The site on this bacterial DUF4440 domain-containing protein posed a mixed chemical problem. Methionines and aromatic rings lay beside charged side chains and glycine-bearing loops with exposed backbone, so a nanobody had to cover greasy surface while satisfying the polar groups around it. Every structure and outcome below was computed, and no binding was measured.

Target sequence: MNDHPDLIDFEHRGWAALSSSPEQAKAFYSSILADDAQMLFPGEMRLVGKQEILEMMGGLPWQSFQISDVQQIALSDTGRVITYKVIAQRTGSDPYRALICSVYALRGGVWQLVVHQQTRA

Starting nanobody: QVQLVESGGGSVQAGGSLRLSCAASGKVDLRKLAGWFRQAPGKEREGVAALYNSLDLRYYADSVKGRFTVSLDNAKNTVYLQMNSLKPEDTALYYCAAAEKARKGFLGPGNYDYWGQGTQVTVSA

Predicted structure:
Amino acid sequence: MNDHPDLIDFEHRGWAALSSSPEQAKAFYSSILADDAQMLFPGEMRLVGKQEILEMMGGLPWQSFQISDVQQIALSDTGRVITYKVIAQRTGSDPYRALICSVYALRGGVWQLVVHQQTRA
Amino acid sequence: QVQLVESGGGSVQAGGSLRLSCAASGKVDLRKLAGWFRQAPGKEREGVAALYNSLDLRYYADSVKGRFTVSLDNAKNTVYLQMNSLKPEDTALYYCAAAEKARKGFLGPGNYDYWGQGTQVTVSA
């Protein structure tokens, strides 16, 4: 029987790390990303693989964020999907609003983020 | 034919401010990836700031963090570089650049497809 960590907490910790520093963001995502993870962002940006994703963690941190409307879909004992809405802000810009889809898989006893997609609202 | 046109350069005393503008014409969409680069005489072109507006990603060279701000006016298809607390070492020819696709290394000049002719910024002590 596999334990099911609070993957919603992983999502919160991810945004918190992105709101702290590039070093903290890289450290957190390095700990949860699958080697073959992909991220899909607005504007047709597609990042393939853990290393490419970590290289994008060098941008200006978010000043604040709020997650709401969280849902979880159990695909199997080894697969989970988390969906939610995020509102995030940076100094000098309008709020960023998106719907998020994150897909997790249990591999070798460890839950890993495999796909992350943001759809800008 | 794609054209990027920089403006707003000039001479200013140290501690002053300038605002550079880059207007795009034709099919170039500055909302994808736009960057500001600079080149001083005898030096290599270096990245200063970049904006990927679709995800509000903003990158700055360490030498300009906290002093420079990149922004975009969607209605005018124009990207700006607000330069505050200018120093003599900021003296350079400043270039606007754009790319059709986001690529890693947003401050790397090799990742950009379109370039303006540049606008001179001179900062006196």

Numbering runs sequentially along each chain, without an antibody scheme. Each variant was compared with the parent, the best design up to that point.

## Variant 1: position 58

Arg58→Glu changed a CDR2 residue that lay against target Leu60, hydrogen-bonded backbone to backbone. The change was predicted to be harmless, and the parent stayed. Glu58 kept those contacts and formed a salt bridge with target Arg90, while binder Asp56 switched from Arg90 to target Arg120. Charge pairs were rearranged, apparently without net benefit.

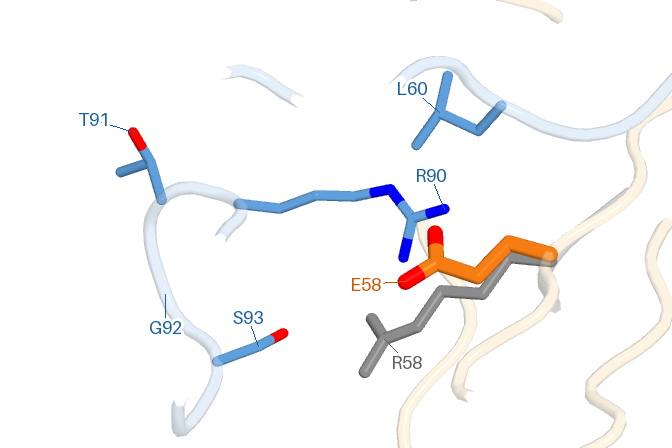
Arg58→Glu near target Leu60 and Arg90, with the old side chain gray, the new one orange and target residues blue. Only one of the repeated predictions is pictured each time, with dashes for its possible hydrogen bonds; the description keeps to bonds found in a majority of the models.

## Variant 2: positions 58, 59, 102 and 104

Arg58→Ser and Tyr59→Ser in CDR2 accompanied Ala102→Leu and Lys104→Arg in CDR3. The CDR2 pair had touched target Met56 and the Gly58–Leu60 loop, while the CDR3 pair grazed target Met45 and Glu55. The calculation strongly disfavored this variant and found no reliable binding arrangement. Two serines may have left the loop poorly covered.

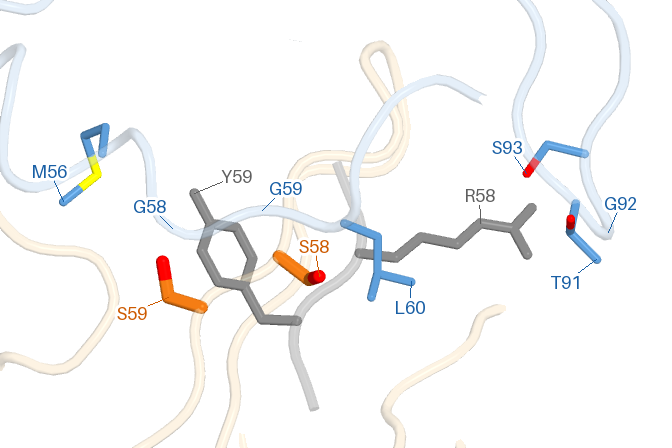
Arg58→Ser and Tyr59→Ser beside target Met56, Gly58, Gly59 and Leu60.

## Variant 3: position 52

Tyr52→Met replaced a CDR2 residue that rested on target Gly43 and Met45 and hydrogen-bonded to the backbone of Pro42 and Gly43. It was predicted to be very harmful, leaving no dependable pose. Methionine has neither ring nor hydroxyl, so hydrophobicity alone probably did not suffice here.

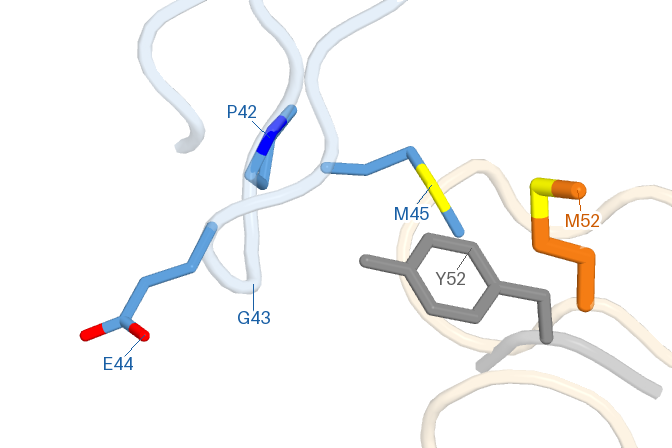
Tyr52→Met beside target Pro42, Gly43 and Met45.

## Variant 4: positions 52, 54, 57 and 59

Tyr52→Glu, Ser54→Arg, Leu57→Phe and Tyr59→Phe all fell in CDR2. Besides the tyrosine contacts already described, Ser54 had touched target Pro42 and Arg120, and Leu57 had brushed Met45, Met56 and Arg90. The variant came out far behind in the prediction, with its placement uncertain. Losing Tyr52 could have been enough, though an arginine near target Arg120 may have added repulsion.

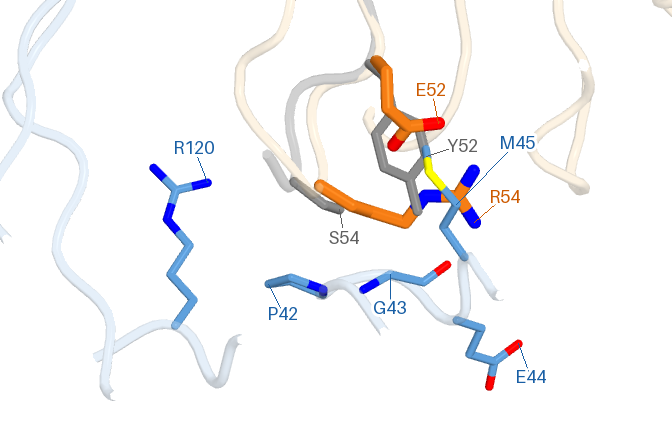
Ser54→Arg and Tyr52→Glu, laid onto the parent's pose, near target Pro42, Gly43 and Arg120.

## Variant 5: positions 31, 34, 54 and 57

Arg31→Ser and Ala34→Leu altered CDR1 residues without steady target contacts. Ser54→Ala and Leu57→Met altered the neighbor of target Pro42 and the leucine at the fringe of the target's methionines. The set was superior by the score and became the parent.

Ala54 still touched Pro42 and kept the backbone hydrogen bond to Arg120, which needed no hydroxyl. Met57 settled against target Met56, and the CDR1 pair remained off the interface. A flexible methionine may have fitted the greasy patch better, but no single change could be credited.

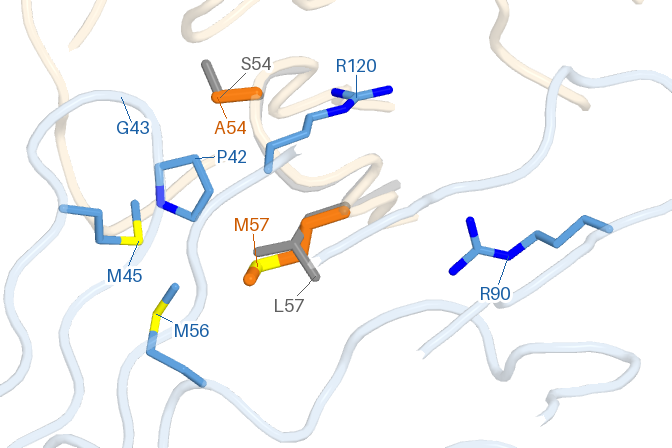
Ser54→Ala and Leu57→Met near target Pro42, Met45, Met56 and Arg120.

## Variant 6: positions 54, 59, 102 and 104

Ala54→Leu, Tyr59→Arg, Ala102→Gln and Lys104→Asn came together. In the parent, Ala54 met target Pro42 and Arg120, Tyr59 covered Gly58 and Gly59, and Ala102 touched Met45. Lys104 bonded to the backbone of target Arg46 and paired with Glu52.

The combination was expected to hurt badly. The pose shifted, and although Arg59 now paired with target Glu52, binder Tyr52 and Asn53 lost hydrogen bonds to target Gly43 and Arg120. The bulkier Leu54 may have helped push the loop out of position.

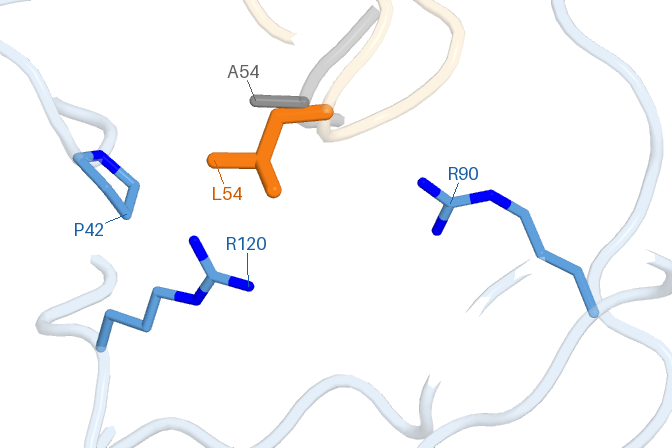
Ala54→Leu near target Pro42, Arg90 and Arg120, with the old binder laid onto the new pose.

## Variant 7: positions 56 and 106

Asp56→Ser changed a residue that touched target Trp62 and formed a salt bridge with Arg90. Phe106→Trp enlarged a CDR3 ring lying on target Met45 and Met56. The pair was inferior by the score. Trp106 reached the same methionines, and Ser56 kept the Trp62 contact and a backbone bond to Arg90. The missing salt bridge was a plausible cause, although the larger ring could have contributed.

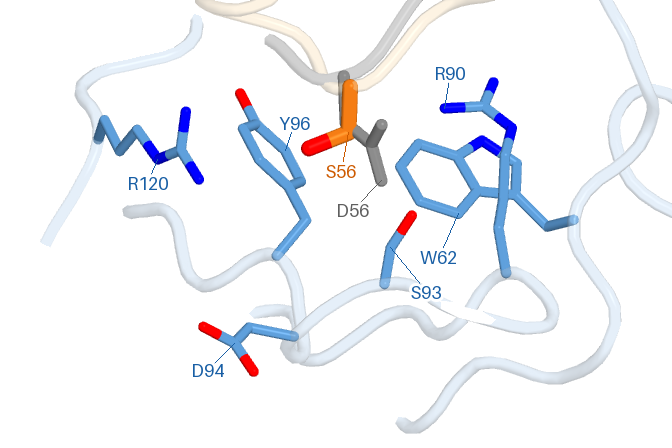
Asp56→Ser near target Trp62, Arg90 and Arg120.

## Variant 8: position 53

Asn53→Pro changed a CDR2 residue whose backbone hydrogen-bonded to target Arg120. The prediction put it about level with the parent, which was retained. The bond survived, presumably because proline still offers a backbone carbonyl.

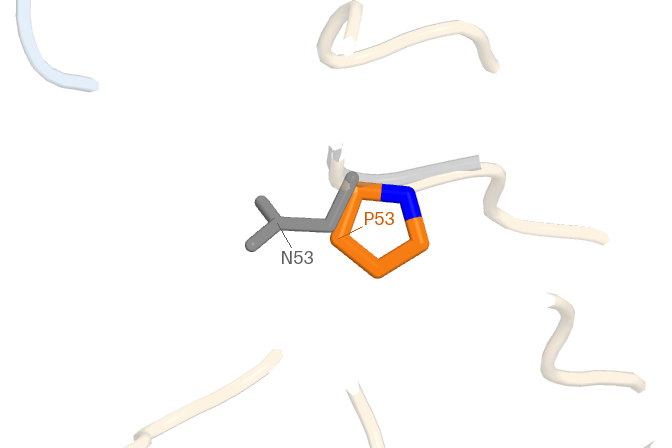
Asn53→Pro, with no target residue close enough to be drawn.

## Variant 9: positions 55 and 111

Leu55→Phe changed a CDR2 residue nestled against target Phe41, Pro42 and Tyr96, while Asn111→Glu changed a CDR3 residue away from the interface. Together they were predicted to be helpful and were carried forward. Phe55 additionally reached target Met45 and Met56, and binder Lys32 gained contact with target Glu44, though Tyr52 lost its bond to Pro42. Either change might have produced the gain.

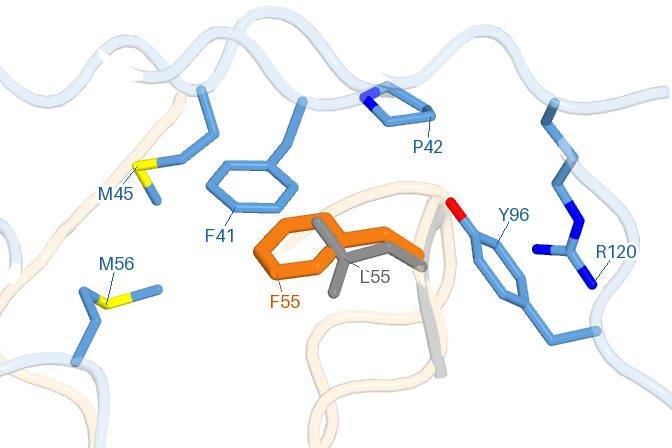
Leu55→Phe among target Phe41, Pro42, Met45, Met56 and Tyr96.

## Variant 10: position 102

Ala102→Pro replaced a residue that only skimmed target Gly43, Glu44 and Met45. It was expected neither to help nor to hurt, and was not kept. Pro102 leaned on Glu44, a contact that seemed to add little.

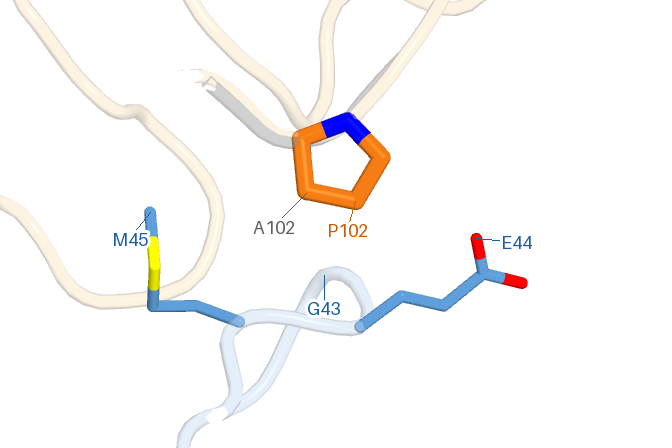
Ala102→Pro beside target Gly43, Glu44 and Met45.

## Variant 11: positions 56, 58, 59 and 104

Asp56→Glu, Arg58→Lys, Tyr59→His and Lys104→Ser changed the partners of target Arg90, Leu60, the Gly58–Gly59 pair and Glu52, respectively. The variant was far inferior by the score, and no trustworthy complex emerged. The first two changes preserved charge but altered reach, while serine could not sustain a salt bridge. Their effects could not be separated.

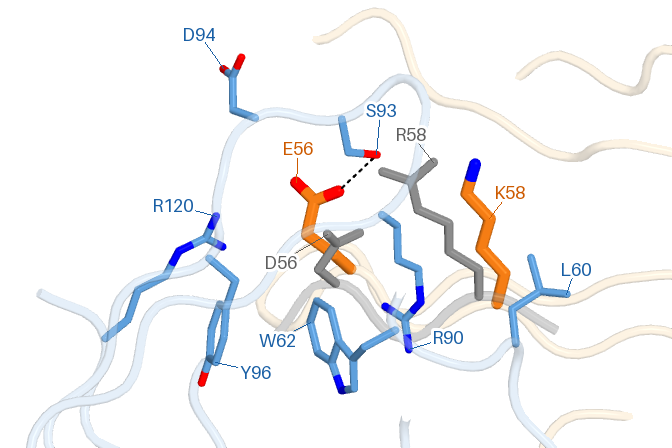
Asp56→Glu and Arg58→Lys near target Leu60, Trp62 and Arg90.

## Variant 12: positions 53, 55, 102 and 106

Asn53→His and Ala102→Glu affected residues beside target Arg120 and Glu44. Phe55→Gly and Phe106→Ile removed two rings that both touched target Met45 and Met56. This was predicted to be severely harmful, with no convincing docking. Glycine may have loosened CDR2, and Glu102 may have been repelled by target Glu44.

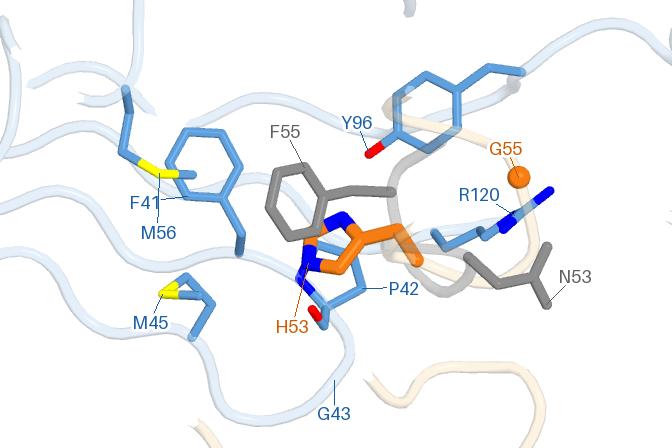
Phe55→Gly and Asn53→His, laid onto the parent's pose, near target Phe41, Met45, Met56 and Arg120.

## Variant 13: position 32

Lys32→Trp replaced a CDR1 residue that formed a salt bridge with target Glu44. The change came out well behind in the prediction. Trp32 found no steady partner, and binder Lys104 lost its hold on target Met45 and the Arg46 backbone. The bulky ring may therefore have disturbed CDR3 as well as removing a charge.

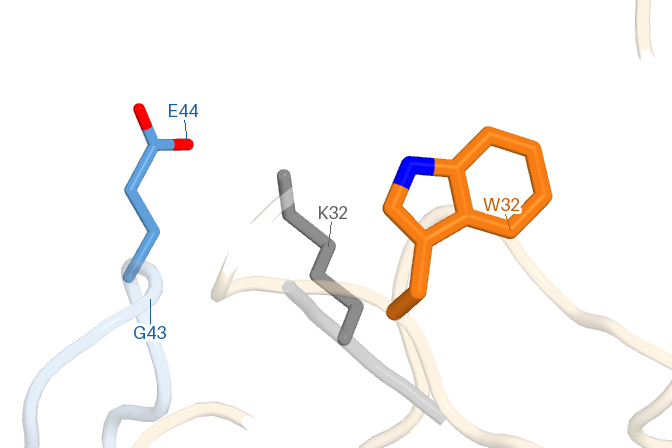
Lys32→Trp near target Gly43 and Glu44.

## Variant 14: positions 32 and 52

Lys32→Asn and Tyr52→Val changed the partners of target Glu44 and of Gly43 and Met45. The pair was heavily disfavored by the calculation. Asn32 merely grazed Gly43, Val52 made no lasting contact, and binder Lys104 lost the same two contacts again. Both replacements were probably too short.

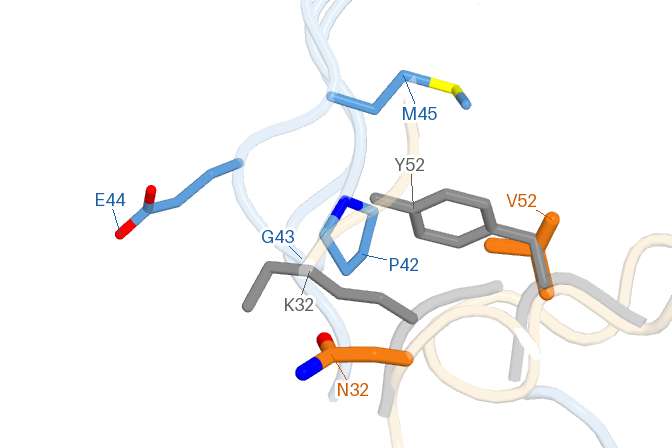
Tyr52→Val and Lys32→Asn beside target Pro42 through Met45.

## Variant 15: positions 32, 52, 54 and 59

Lys32→Ser, Tyr52→Phe, Ala54→Gly and Tyr59→Ala trimmed residues touching target Glu44, Gly43, Pro42 and Gly59, respectively. The variant was expected to hurt greatly, and its binding mode was unresolved. Phe52 lacked the hydroxyl for bonding to the target backbone, but three other changes prevented a clean test of that group.

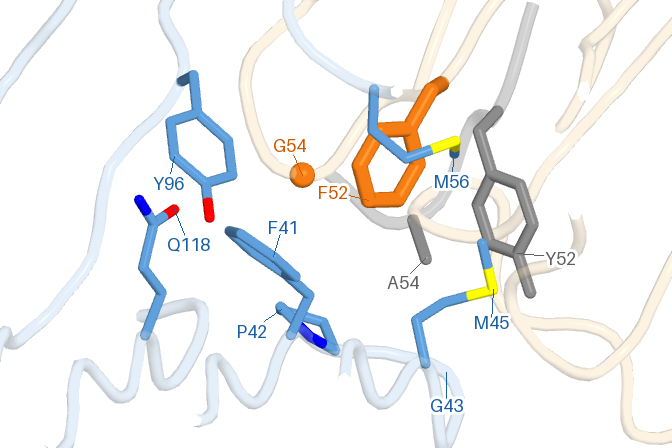
Tyr52→Phe and Ala54→Gly near target Pro42, Gly43 and Met45.

## Variant 16: positions 52 to 55

Tyr52→His, Asn53→Arg, Ala54→Thr and Phe55→Trp rewrote the CDR2 stretch facing target Phe41–Gly43, the methionines, Tyr96 and Arg120. The prediction placed it far behind, without a credible pose. Three enlarged side chains may have crowded the site just as Tyr52 was lost.

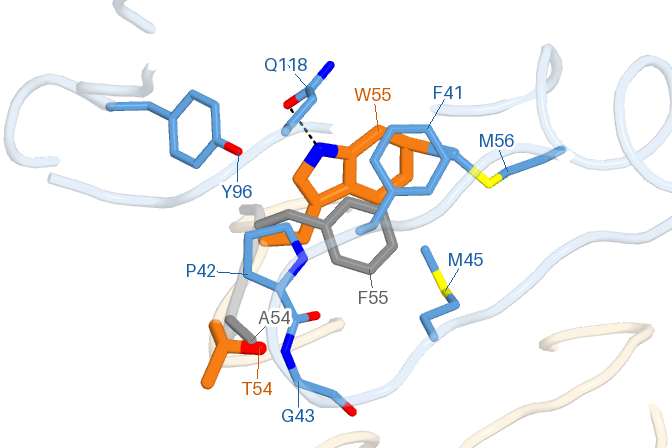
Phe55→Trp and Ala54→Thr near target Phe41, Pro42, Met56 and Tyr96.

## Variant 17: position 55

Phe55→Ala removed the ring that touched target Phe41, Pro42, Met45, Met56 and Tyr96. The calculation favored the change, and it became the parent. Ala55 touched only Phe41, but binder Met57 now reached Phe41 too, and Tyr52 regained its bond to target Pro42. The smaller residue may have let its neighbors settle more closely.

Binder Lys32 moved from target Glu44 to Gly43, so that salt bridge appeared dispensable. The ring had likewise been unnecessary, which cautioned against crediting it for variant 9.

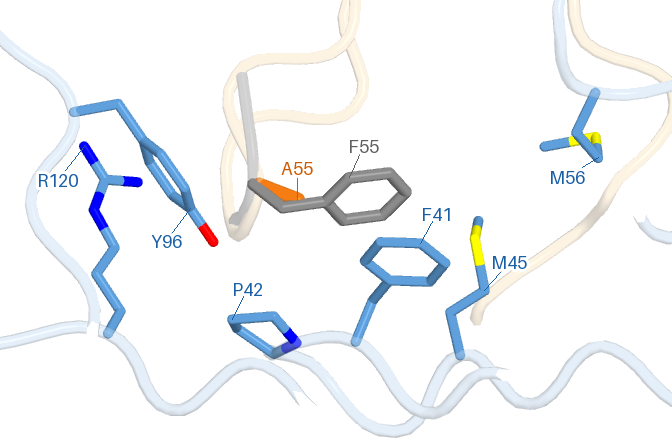
Phe55→Ala among target Phe41, Pro42, Met45, Met56 and Tyr96.

## Variant 18: positions 58 and 102

Arg58→Glu and Ala102→Pro were combined. Arg58 now touched target Leu60, Ser93 and the like-charged Arg90, and Ala102 touched Met45. The pair was predicted to be harmful, although each change had been neutral in an earlier parent.

Glu58 paired with Arg90 but lost Ser93, and Pro102 added target Glu44. Binder Asp56 lost its salt bridge, this time without a replacement, and Lys104 lost its bond to target Arg46. These indirect losses may have outweighed the new contacts.

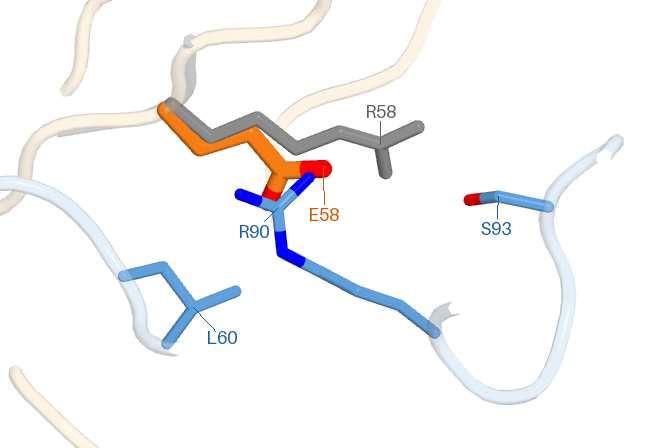
Arg58→Glu near target Leu60, Arg90 and Ser93.

## What the predictions favored

The best design was variant 17, carrying Arg31→Ser, Ala34→Leu, Ser54→Ala, Leu55→Ala, Leu57→Met and Asn111→Glu. It came out far ahead of the start, with a confidently predicted interface.

Final nanobody: QVQLVESGGGSVQAGGSLRLSCAASGKVDLSKLLGWFRQAPGKEREGVAALYNAADMRYYADSVKGRFTVSLDNAKNTVYLQMNSLKPEDTALYYCAAAEKARKGFLGPGEYDYWGQGTQVTVSA

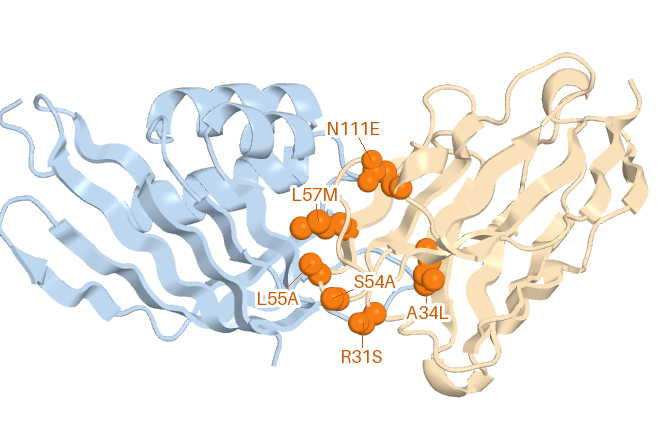
The final complex, with the target pale blue, the binder pale orange and side chains that differ from the start as orange spheres.

CDR2 carried most of the modelled interface. The predictions favored tyrosine at binder position 52, bonded to the target's Pro42–Gly43 backbone, and small residues at 54 and 55. Binder Met57 and Phe106 covered the hydrophobic patch of target Phe41, Met45 and Met56, while Tyr59 lay across the glycine loop, though none of these three was tested alone. Positions 53 and 58 bonded through their backbones and tolerated some substitution.

Around this core, the predictions favored binder Asp56 facing target Arg90, Lys104 reaching target Glu52 and the Arg46 backbone, and lysine at 32. They disfavored every variant that replaced Tyr52 or Lys32, enlarged position 54, or traded away the Asp56 salt bridge without a substitute. Extra bulk or an added charge pair was no guarantee of better predicted binding.